Client: My target is a DUF3303 domain-containing protein from Chloroflexota: MPKYFMTWEVDPTRVPIDLKERSALWSGMMEMIKQQMKDGTTTEWGSFVGEAKGYSIGEQSEKELVKTLQQYYPYVTFEVHRVMTVDEMVEVIKSLGE

The starting binder is a nanobody, numbered sequentially along its chain: QVQLVESGGGLVQSGDSLRLSCTASGRDFSPPTMGWYRQAPGKRRELVADINYLGRTNYADSVKGRFTISRDNTKDTVYLQMNSLKPEDTAVYYCNAEDSIEGDDYWGKGTQVTVSS

The predicted pose of the binder on its target:
Amino acid sequence: MPKYFMTWEVDPTRVPIDLKERSALWSGMMEMIKQQMKDGTTTEWGSFVGEAKGYSIGEQSEKELVKTLQQYYPYVTFEVHRVMTVDEMVEVIKSLGE
Amino acid sequence: QVQLVESGGGLVQSGDSLRLSCTASGRDFSPPTMGWYRQAPGKRRELVADINYLGRTNYADSVKGRFTISRDNTKDTVYLQMNSLKPEDTAVYYCNAEDSIEGDDYWGKGTQVTVSS
Repeated sequence: MPKYFMTWEVDPTRVPIDLKERSALWSGMMEMIKQQMKDGTTTEWGSFVGEAKGYSIGEQSEKELVKTLQQYYPYVTFEVHRVMTVDEMVEVIKSLGE
Repeated sequence: QVQLVESGGGLVQSGDSLRLSCTASGRDFSPPTMGWYRQAPGKRRELVADINYLGRTNYADSVKGRFTISRDNTKDTVYLQMNSLKPEDTAVYYCNAEDSIEGDDYWGKGTQVTVSS
């Protein structure tokens, strides 16, 4: 299963000024993140203290990842990095001697 | 005090469509999740569909592909478009709004939907 490191950032032009609407938006996103962590597609999530951005780590197929990220449109943008694990890098290095 | 007001129920024939709406009154209220439940006589209340503030939806398997939930966050209104209605869709439909931050759960009085064969 492909592994990703991502940063996320809230688009401030899309966030409601009204506090109760903004709270409903945040609560909706937190519920979605909790579900992603429960089903294992997100293994780590964090918000940088004092910022409207943070990171997540998870494992999904590329198609499923895109569907997951689309659920946050248009409120959140993502920078996505597909990563190789140490074990995967060992396999690549081993194949170089073949 | 928050009140939920449903509308759009009625008597229709199998294959017809209906659109339910529900508005949350009390302008200091923006629920994270709104939805529809239904209860037929002698049965438990079951989830039909819900939708969160971001537009993420959940549907019961029995209505998937036939019903569509949507919401207008600026009006605190949720809609349920019910297409291809069947007699087994006959029930009282209840609007629900959840405030997970304050832990409150609000229910409408219900609207009757009756589908004749």

Consultant: Everything I say about structures and binding comes from computational prediction rather than measurement.

Client: What happens to affinity when Leu54Ser + Arg56Lys is introduced into the binder?

Consultant: Predicted affinity falls sharply, with no reliable pose. In the starting CDR2, Leu54 nestles among the target's Leu25, Gly28, Met29, Met32, Tyr72 and Tyr75, while Arg56 lies against its Met32 and hydrogen-bonds to its Gln71. Small, polar serine probably fills that greasy patch poorly, but this step can't separate the two changes.

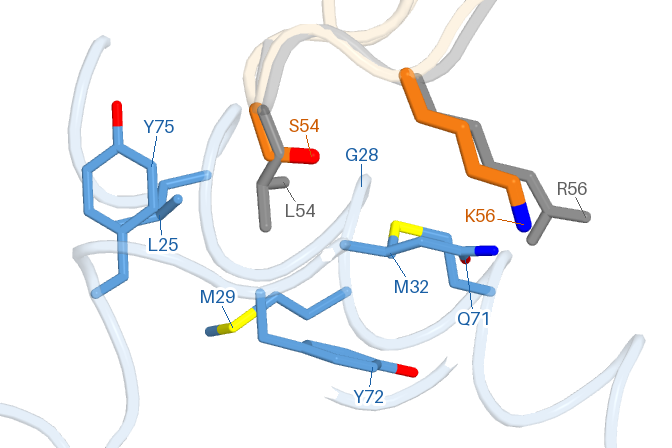
Leu54Ser + Arg56Lys laid onto the parent's pose near target Leu25, Met32 and Gln71, with old side chains gray, new ones orange and target residues blue. The close-ups each come from a single predicted structure, whose polar contacts are dashed; a bond that most other predictions lack is treated as absent in the text.

Client: Does Arg56Val weaken the interaction?

Consultant: No, the modelled interaction tightens, and this becomes the parent. Valine keeps contact with target Met32 and Gln71, though the hydrogen bond goes and binder Asp28 loosens from target Lys20. A compact nonpolar group seems to suit the methionine better than a long, charged one.

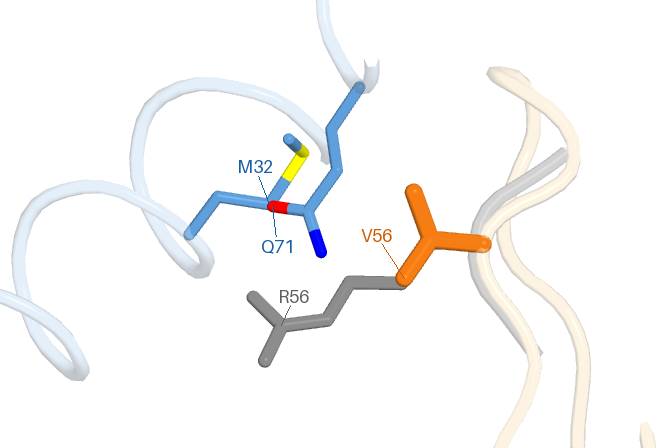
Arg56Val beside target Met32 and Gln71.

Client: Any binding benefit from Ile101Tyr?

Consultant: None. It's a predicted liability, so isoleucine stays. In CDR3, Ile101 rests on target Ser27 and Met30, whereas tyrosine only grazes target Ser23. Binder Asp28 regains target Lys20, but binder Ser100 loses its hydrogen bond to target Glu31. The ring may be too bulky for isoleucine's place.

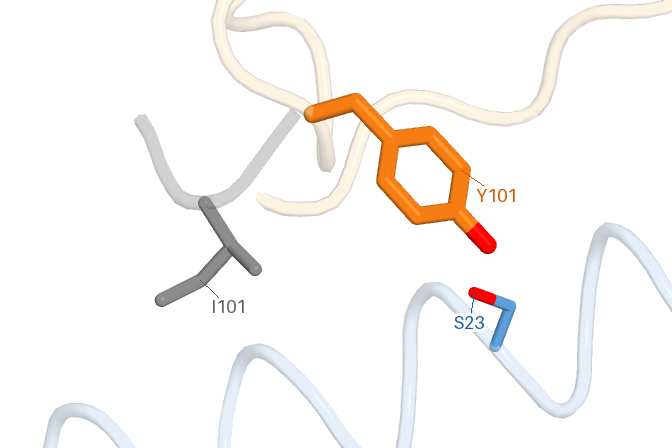
Ile101Tyr near target Ser23, with the parent laid onto the new pose.

Client: Is Asp28Gly + Ser30Asp likely to make the binder stickier?

Consultant: No, likely far less sticky, without a dependable pose, so we drop both. In the parent's CDR1, Asp28 brushes target Lys20, and Ser30 sits against target Lys20 and Glu21. Aspartate at 30 could repel that glutamate, and glycine could slacken the loop; either might be responsible.

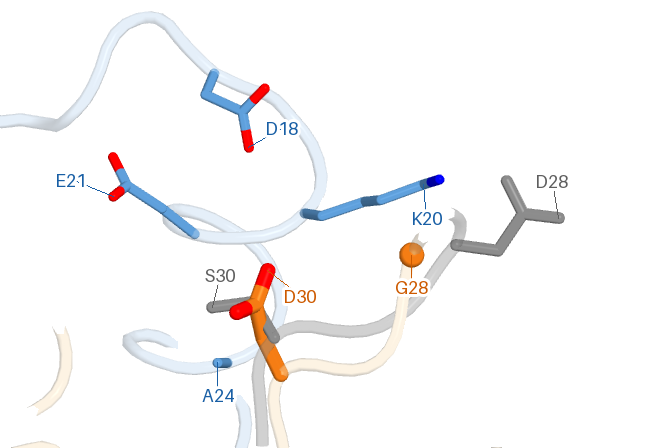
Asp28Gly + Ser30Asp with target Asp18, Lys20, Glu21 and Ala24.

Client: Could you tell me whether Asn52Ile improves affinity?

Consultant: No, computed affinity drops steeply and the pose becomes uncertain, so asparagine stays. This CDR2 residue makes only glancing contact with target Gly28 and Met32, which hardly explains the loss. It may help shape the loop that presents the binder's Tyr53 and Leu54.

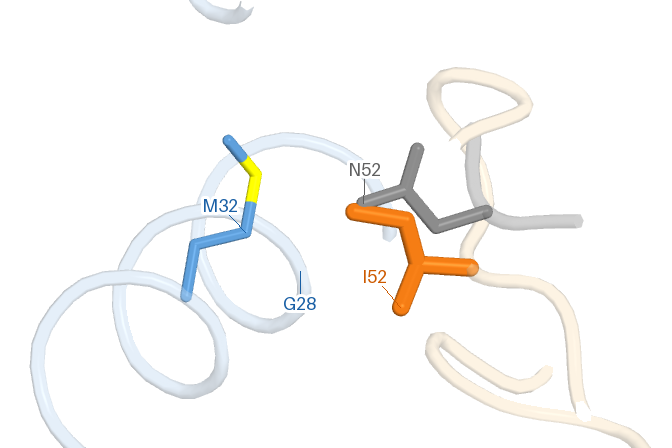
Asn52Ile near target Gly28 and Met32.

Client: Describe the binding consequence of Tyr53Ile.

Consultant: Decline, predicted to be large, with no trustworthy pose. The parent keeps Tyr53, which spreads from CDR2 across target Glu21, Ala24 and Leu25. Isoleucine is hydrophobic too, but probably lacks the reach and flat face to cover that stretch of helix.

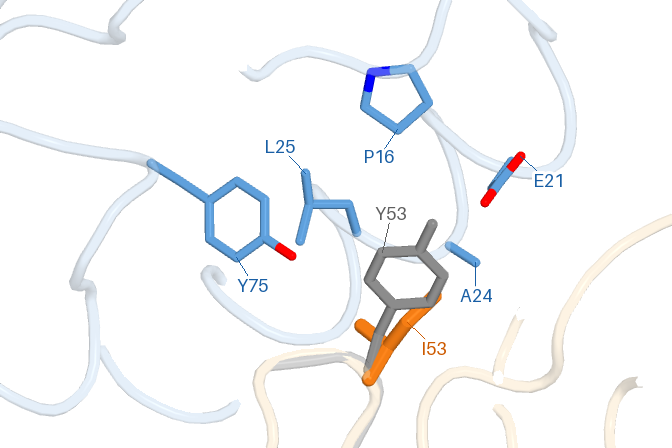
Tyr53Ile with target Pro16, Glu21, Ala24, Leu25 and Tyr75.

Client: What does Glu102Leu do to affinity?

Consultant: Predicted affinity rises, giving us a new parent. Glu102 in CDR3 has no consistent target contact, and leucine just skims target Ser23 and Ser27. Such light contact explains little. Removing a negative charge from an acidic loop near target Glu31 may be what helps.

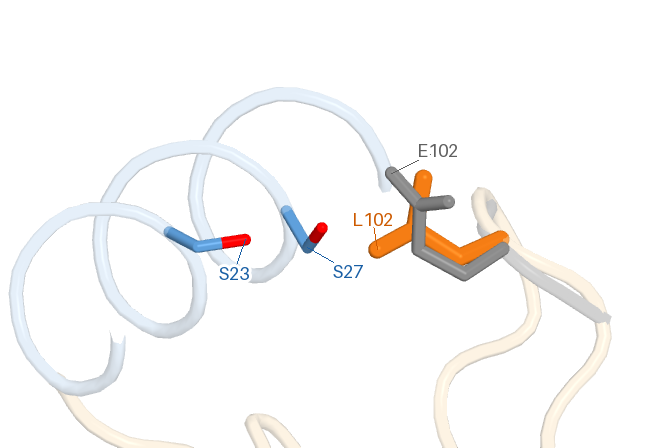
Glu102Leu near target Ser23 and Ser27.

Client: Does Phe29Leu + Ile101Val weaken the interaction?

Consultant: Yes, it weakens the modelled interaction, and neither change is kept. In CDR1, position 29 goes from brushing target Lys20 to resting on Lys20 and Ser23. Valine at 101 retains target Ser27 and Met30 and adds Glu31, while binder Ser30 loses target Glu21. The contacts don't readily explain the decline; the smaller side chains may support their loops less well.

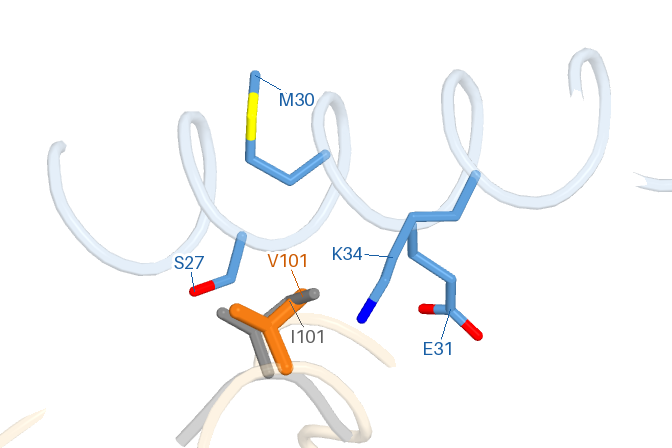
Ile101Val, one change of the pair, with target Ser27, Met30, Glu31 and Lys34.

Client: Would binding benefit from Asn52Asp + Tyr53Leu?

Consultant: No, the pair is a severe predicted liability, lacking a credible pose, and we discard it. The parent's Tyr53 covers target Pro16, Glu21, Ala24 and Leu25 and hydrogen-bonds to Glu21. Leucine offers neither ring nor hydroxyl, while aspartate brings charge near target Gly28 and Met32. Both could hurt.

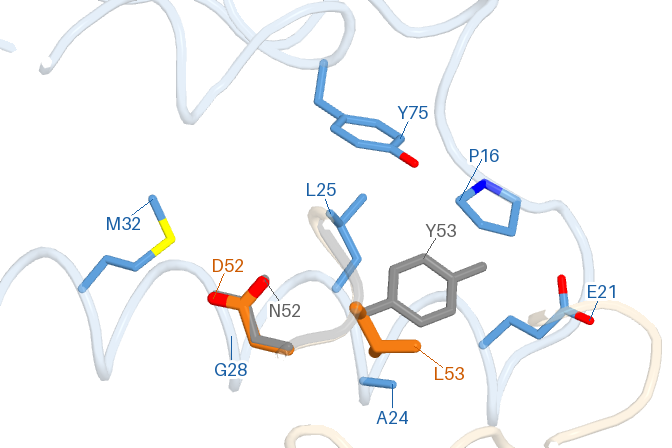
Asn52Asp + Tyr53Leu laid onto the parent's pose near target Glu21, Leu25, Gly28 and Met32.

Client: Should Ser30Asn + Ser100Glu make the binder stickier?

Consultant: No, it's expected to be less sticky, so both serines stay. Asparagine at 30 keeps target Lys20 but loses Glu21. Binder Ser100 hydrogen-bonds to target Glu31; glutamate there still touches it and bonds through the backbone, but puts two negative charges together. Repulsion is plausible, though this pair doesn't isolate it.

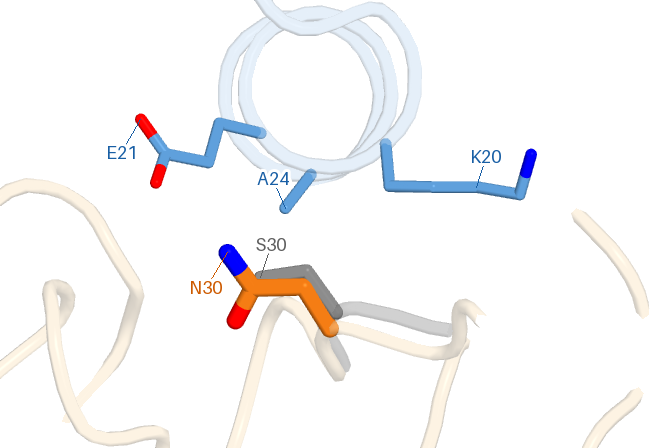
Ser30Asn, one change of the pair, with target Lys20, Glu21 and Ala24.

Client: I'd like to know whether Asp99Asn improves affinity.

Consultant: No, predicted affinity drops a long way, and no pose is convincing. We keep Asp99, which hydrogen-bonds from CDR3 to target Ser27. Asparagine is nearly the same size, so I infer that the carboxylate matters, as a stronger hydrogen-bond acceptor or a support for the loop.

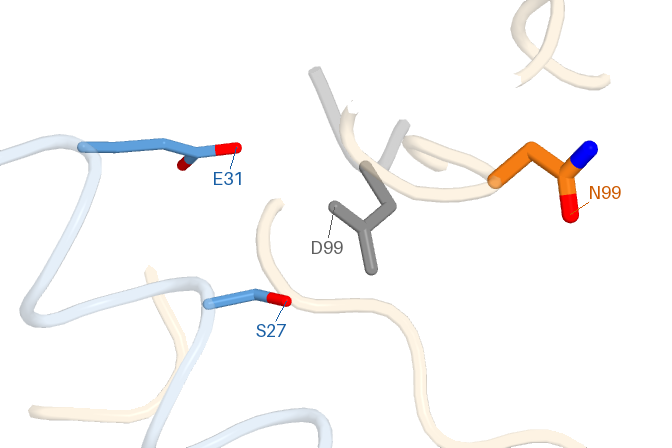
Asp99Asn laid onto the parent's pose near target Ser27 and Glu31.

Client: What does Leu54Asn do to binding?

Consultant: Decline, a steep one in the prediction, with the pose unresolved, so leucine stays. Asparagine has a similar outline but would put a polar amide among target Leu25, Met29, Met32, Tyr72 and Tyr75. Burying it there probably means shedding water for little return.

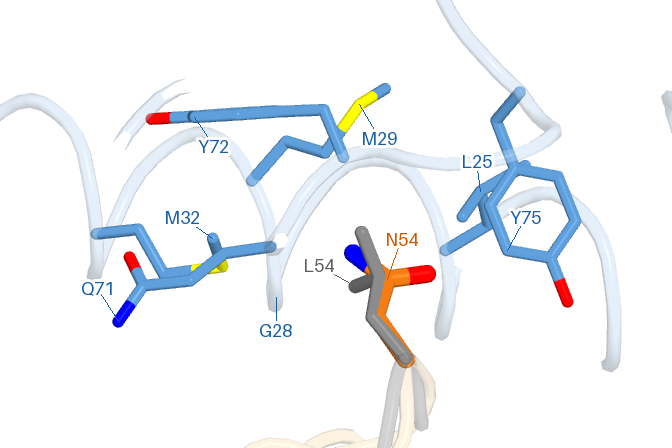
Leu54Asn laid onto the parent's pose among target Leu25, Met29, Met32, Tyr72 and Tyr75.

Client: How does affinity respond to Leu54Phe?

Consultant: Computed affinity falls heavily, and the parent stands. Phenylalanine touches the same target residues as leucine, and binder Ser100 gains contact with target Glu31. However, binder Tyr53 loses its packing on target Pro16 and Glu21, and binder Val56 leaves target Met32. The larger ring seems to displace its neighbours, so size appears to matter alongside hydrophobicity.

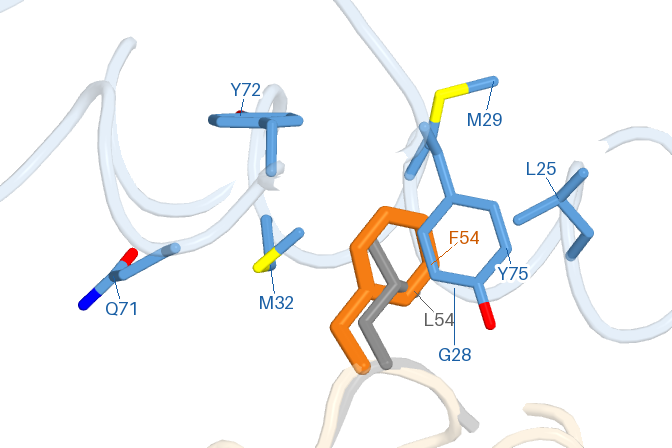
Leu54Phe among target Leu25, Gly28, Met29, Met32, Tyr72 and Tyr75.

Client: Does Tyr53Phe + Asp99Phe weaken the interaction?

Consultant: Yes, greatly in the model, leaving no reliable pose, and we keep neither. The pair removes the groups that hydrogen-bond to target Glu21 and Ser27. Since replacing Asp99 alone is already very costly, this doesn't tell us whether position 53 needs its hydroxyl.

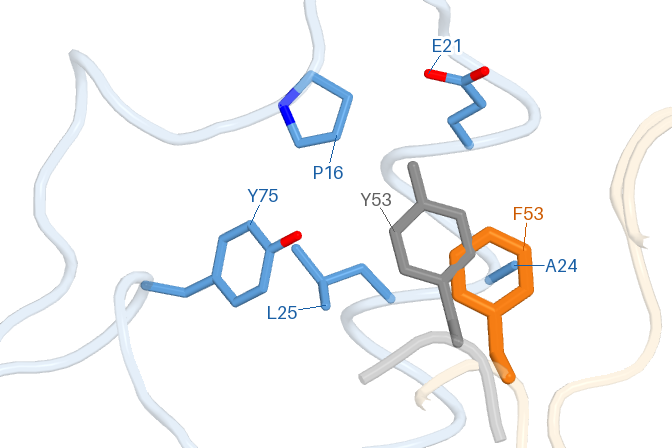
Tyr53Phe, one change of the pair, with target Pro16, Glu21, Ala24, Leu25 and Tyr75.

Client: Is there any binding benefit from Pro32Ser + Glu98Asp?

Consultant: Yes, a predicted benefit, and both enter the parent. In CDR1, serine retains proline's contacts with target Ala24 and Ser27 and adds a hydrogen bond to target Glu31. Binder Ser100 also settles against Glu31, while binder Ser30 loses target Glu21. In CDR3, Glu98 has no stable contact, whereas aspartate sits near Glu31's like charge. The new bond may outweigh that repulsion, but neither change is tested alone.

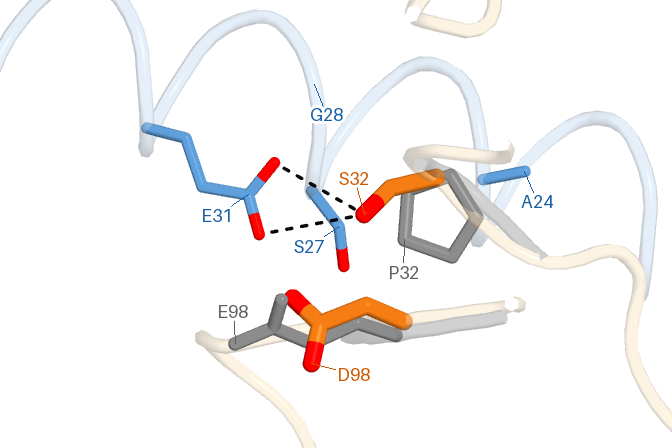
Pro32Ser + Glu98Asp with target Ala24, Ser27, Gly28 and Glu31.

Client: Is Ser30Pro likely to make it stickier?

Consultant: No, likely less sticky, so serine stays. Proline adds target Glu21 and Ala24 to serine's contact with Lys20. Yet binder Tyr53 loses its hydrogen bond to Glu21, and binder Leu54 loses target Tyr72. A local gain apparently comes at the expense of CDR2's fit.

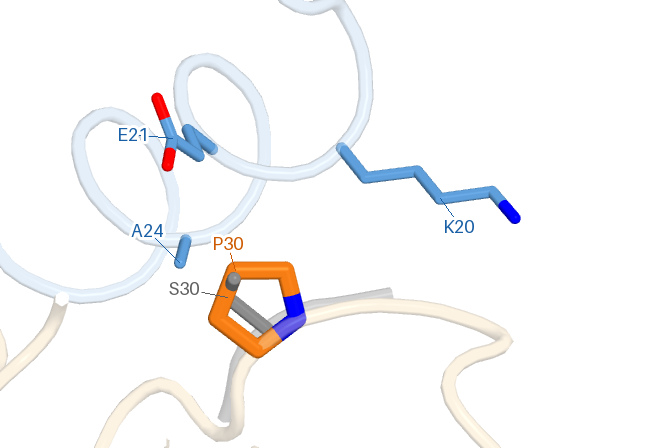
Ser30Pro beside target Lys20, Glu21 and Ala24.

Client: Can you tell me whether Ser100Val + Ile101Leu improves affinity?

Consultant: No, expected affinity drops sharply, and both are discarded. Position 100 trades its hydrogen bonds with target Glu31 for contact with target Ser27. Position 101 leaves target Ser27, Met30 and Glu31 for Ser23. Binder Ser32 loses its bond to Glu31 as well, suggesting that the pair shifts the binder off this polar anchor.

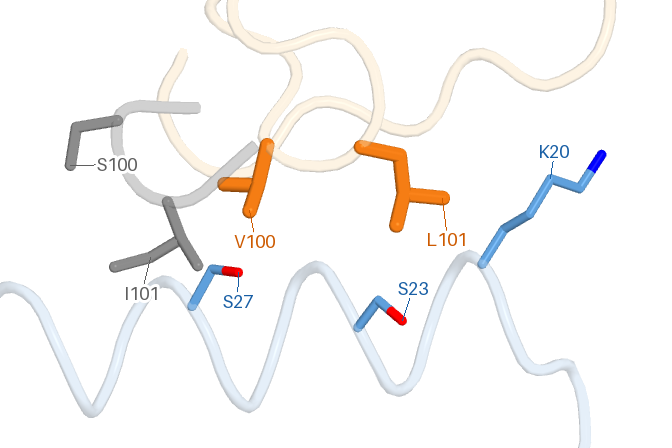
Ser100Val + Ile101Leu near target Lys20, Ser23 and Ser27, with the parent laid onto the new pose.

Client: Sum up the binding consequence of Ile101Phe.

Consultant: Decline, and a large predicted one, so isoleucine stays. Like tyrosine, phenylalanine leaves the patch around target Met30, here landing on target Lys20 and Ser23. Binder Ser32 swaps its bond to target Glu31 for bonds to the backbone of target Ala24 and Gly28, and binder Tyr53 loses its bond to target Glu21. A ring here seems to unsettle the wider interface.

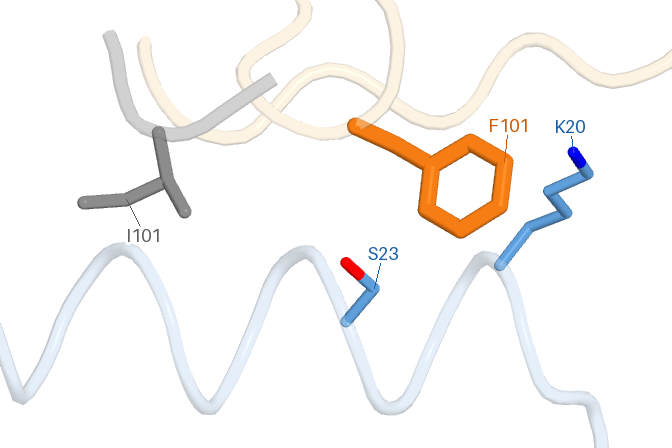
Ile101Phe near target Lys20 and Ser23, with the parent laid onto the new pose.

Client: Which design comes out best overall?

Consultant: The one carrying Pro32Ser + Arg56Val + Glu98Asp + Glu102Leu, predicted to bind far better than the start and with a confident interface: QVQLVESGGGLVQSGDSLRLSCTASGRDFSPSTMGWYRQAPGKRRELVADINYLGVTNYADSVKGRFTISRDNTKDTVYLQMNSLKPEDTAVYYCNADDSILGDDYWGKGTQVTVSS

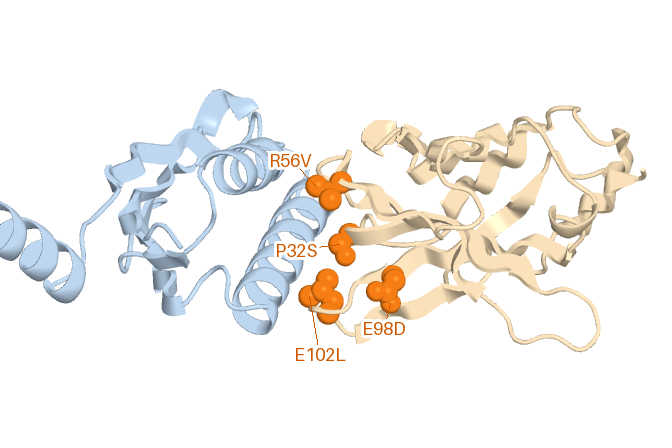
The final complex, with the target pale blue, the binder pale orange and side chains that differ from the start as orange spheres.

Client: So what does this target want from a binder?

Consultant: The predictions favor a closely fitted CDR2 on a largely helical surface. That means leucine at 54 in the hydrophobic patch around target Leu25, Met29 and Met32, tyrosine at 53 reaching target Glu21, and compact valine at 56. Asn52 is best retained despite its sparse contacts.

Alongside that core, they favor small polar binder residues: Ser32 and Ser100 bonding to target Glu31, and Asp99 bonding to target Ser27. Binder Ile101 covers target Met30, and leucine is preferred to glutamate at 102. In the final model, target Lys20 touches binder Ser30 and forms a salt bridge with framework Asp76, a position left untested.

They disfavor polar or larger residues at 54, aliphatic ones at 53, aromatic ones at 101 and proline at 30. Extra acid near target Glu21 or Glu31 looks risky, though that evidence comes from paired changes, and the best design accommodates Asp98 and Asp99 near Glu31. Above all, the predictions favor changes that preserve the neighbours' fit over those that merely add contacts of their own.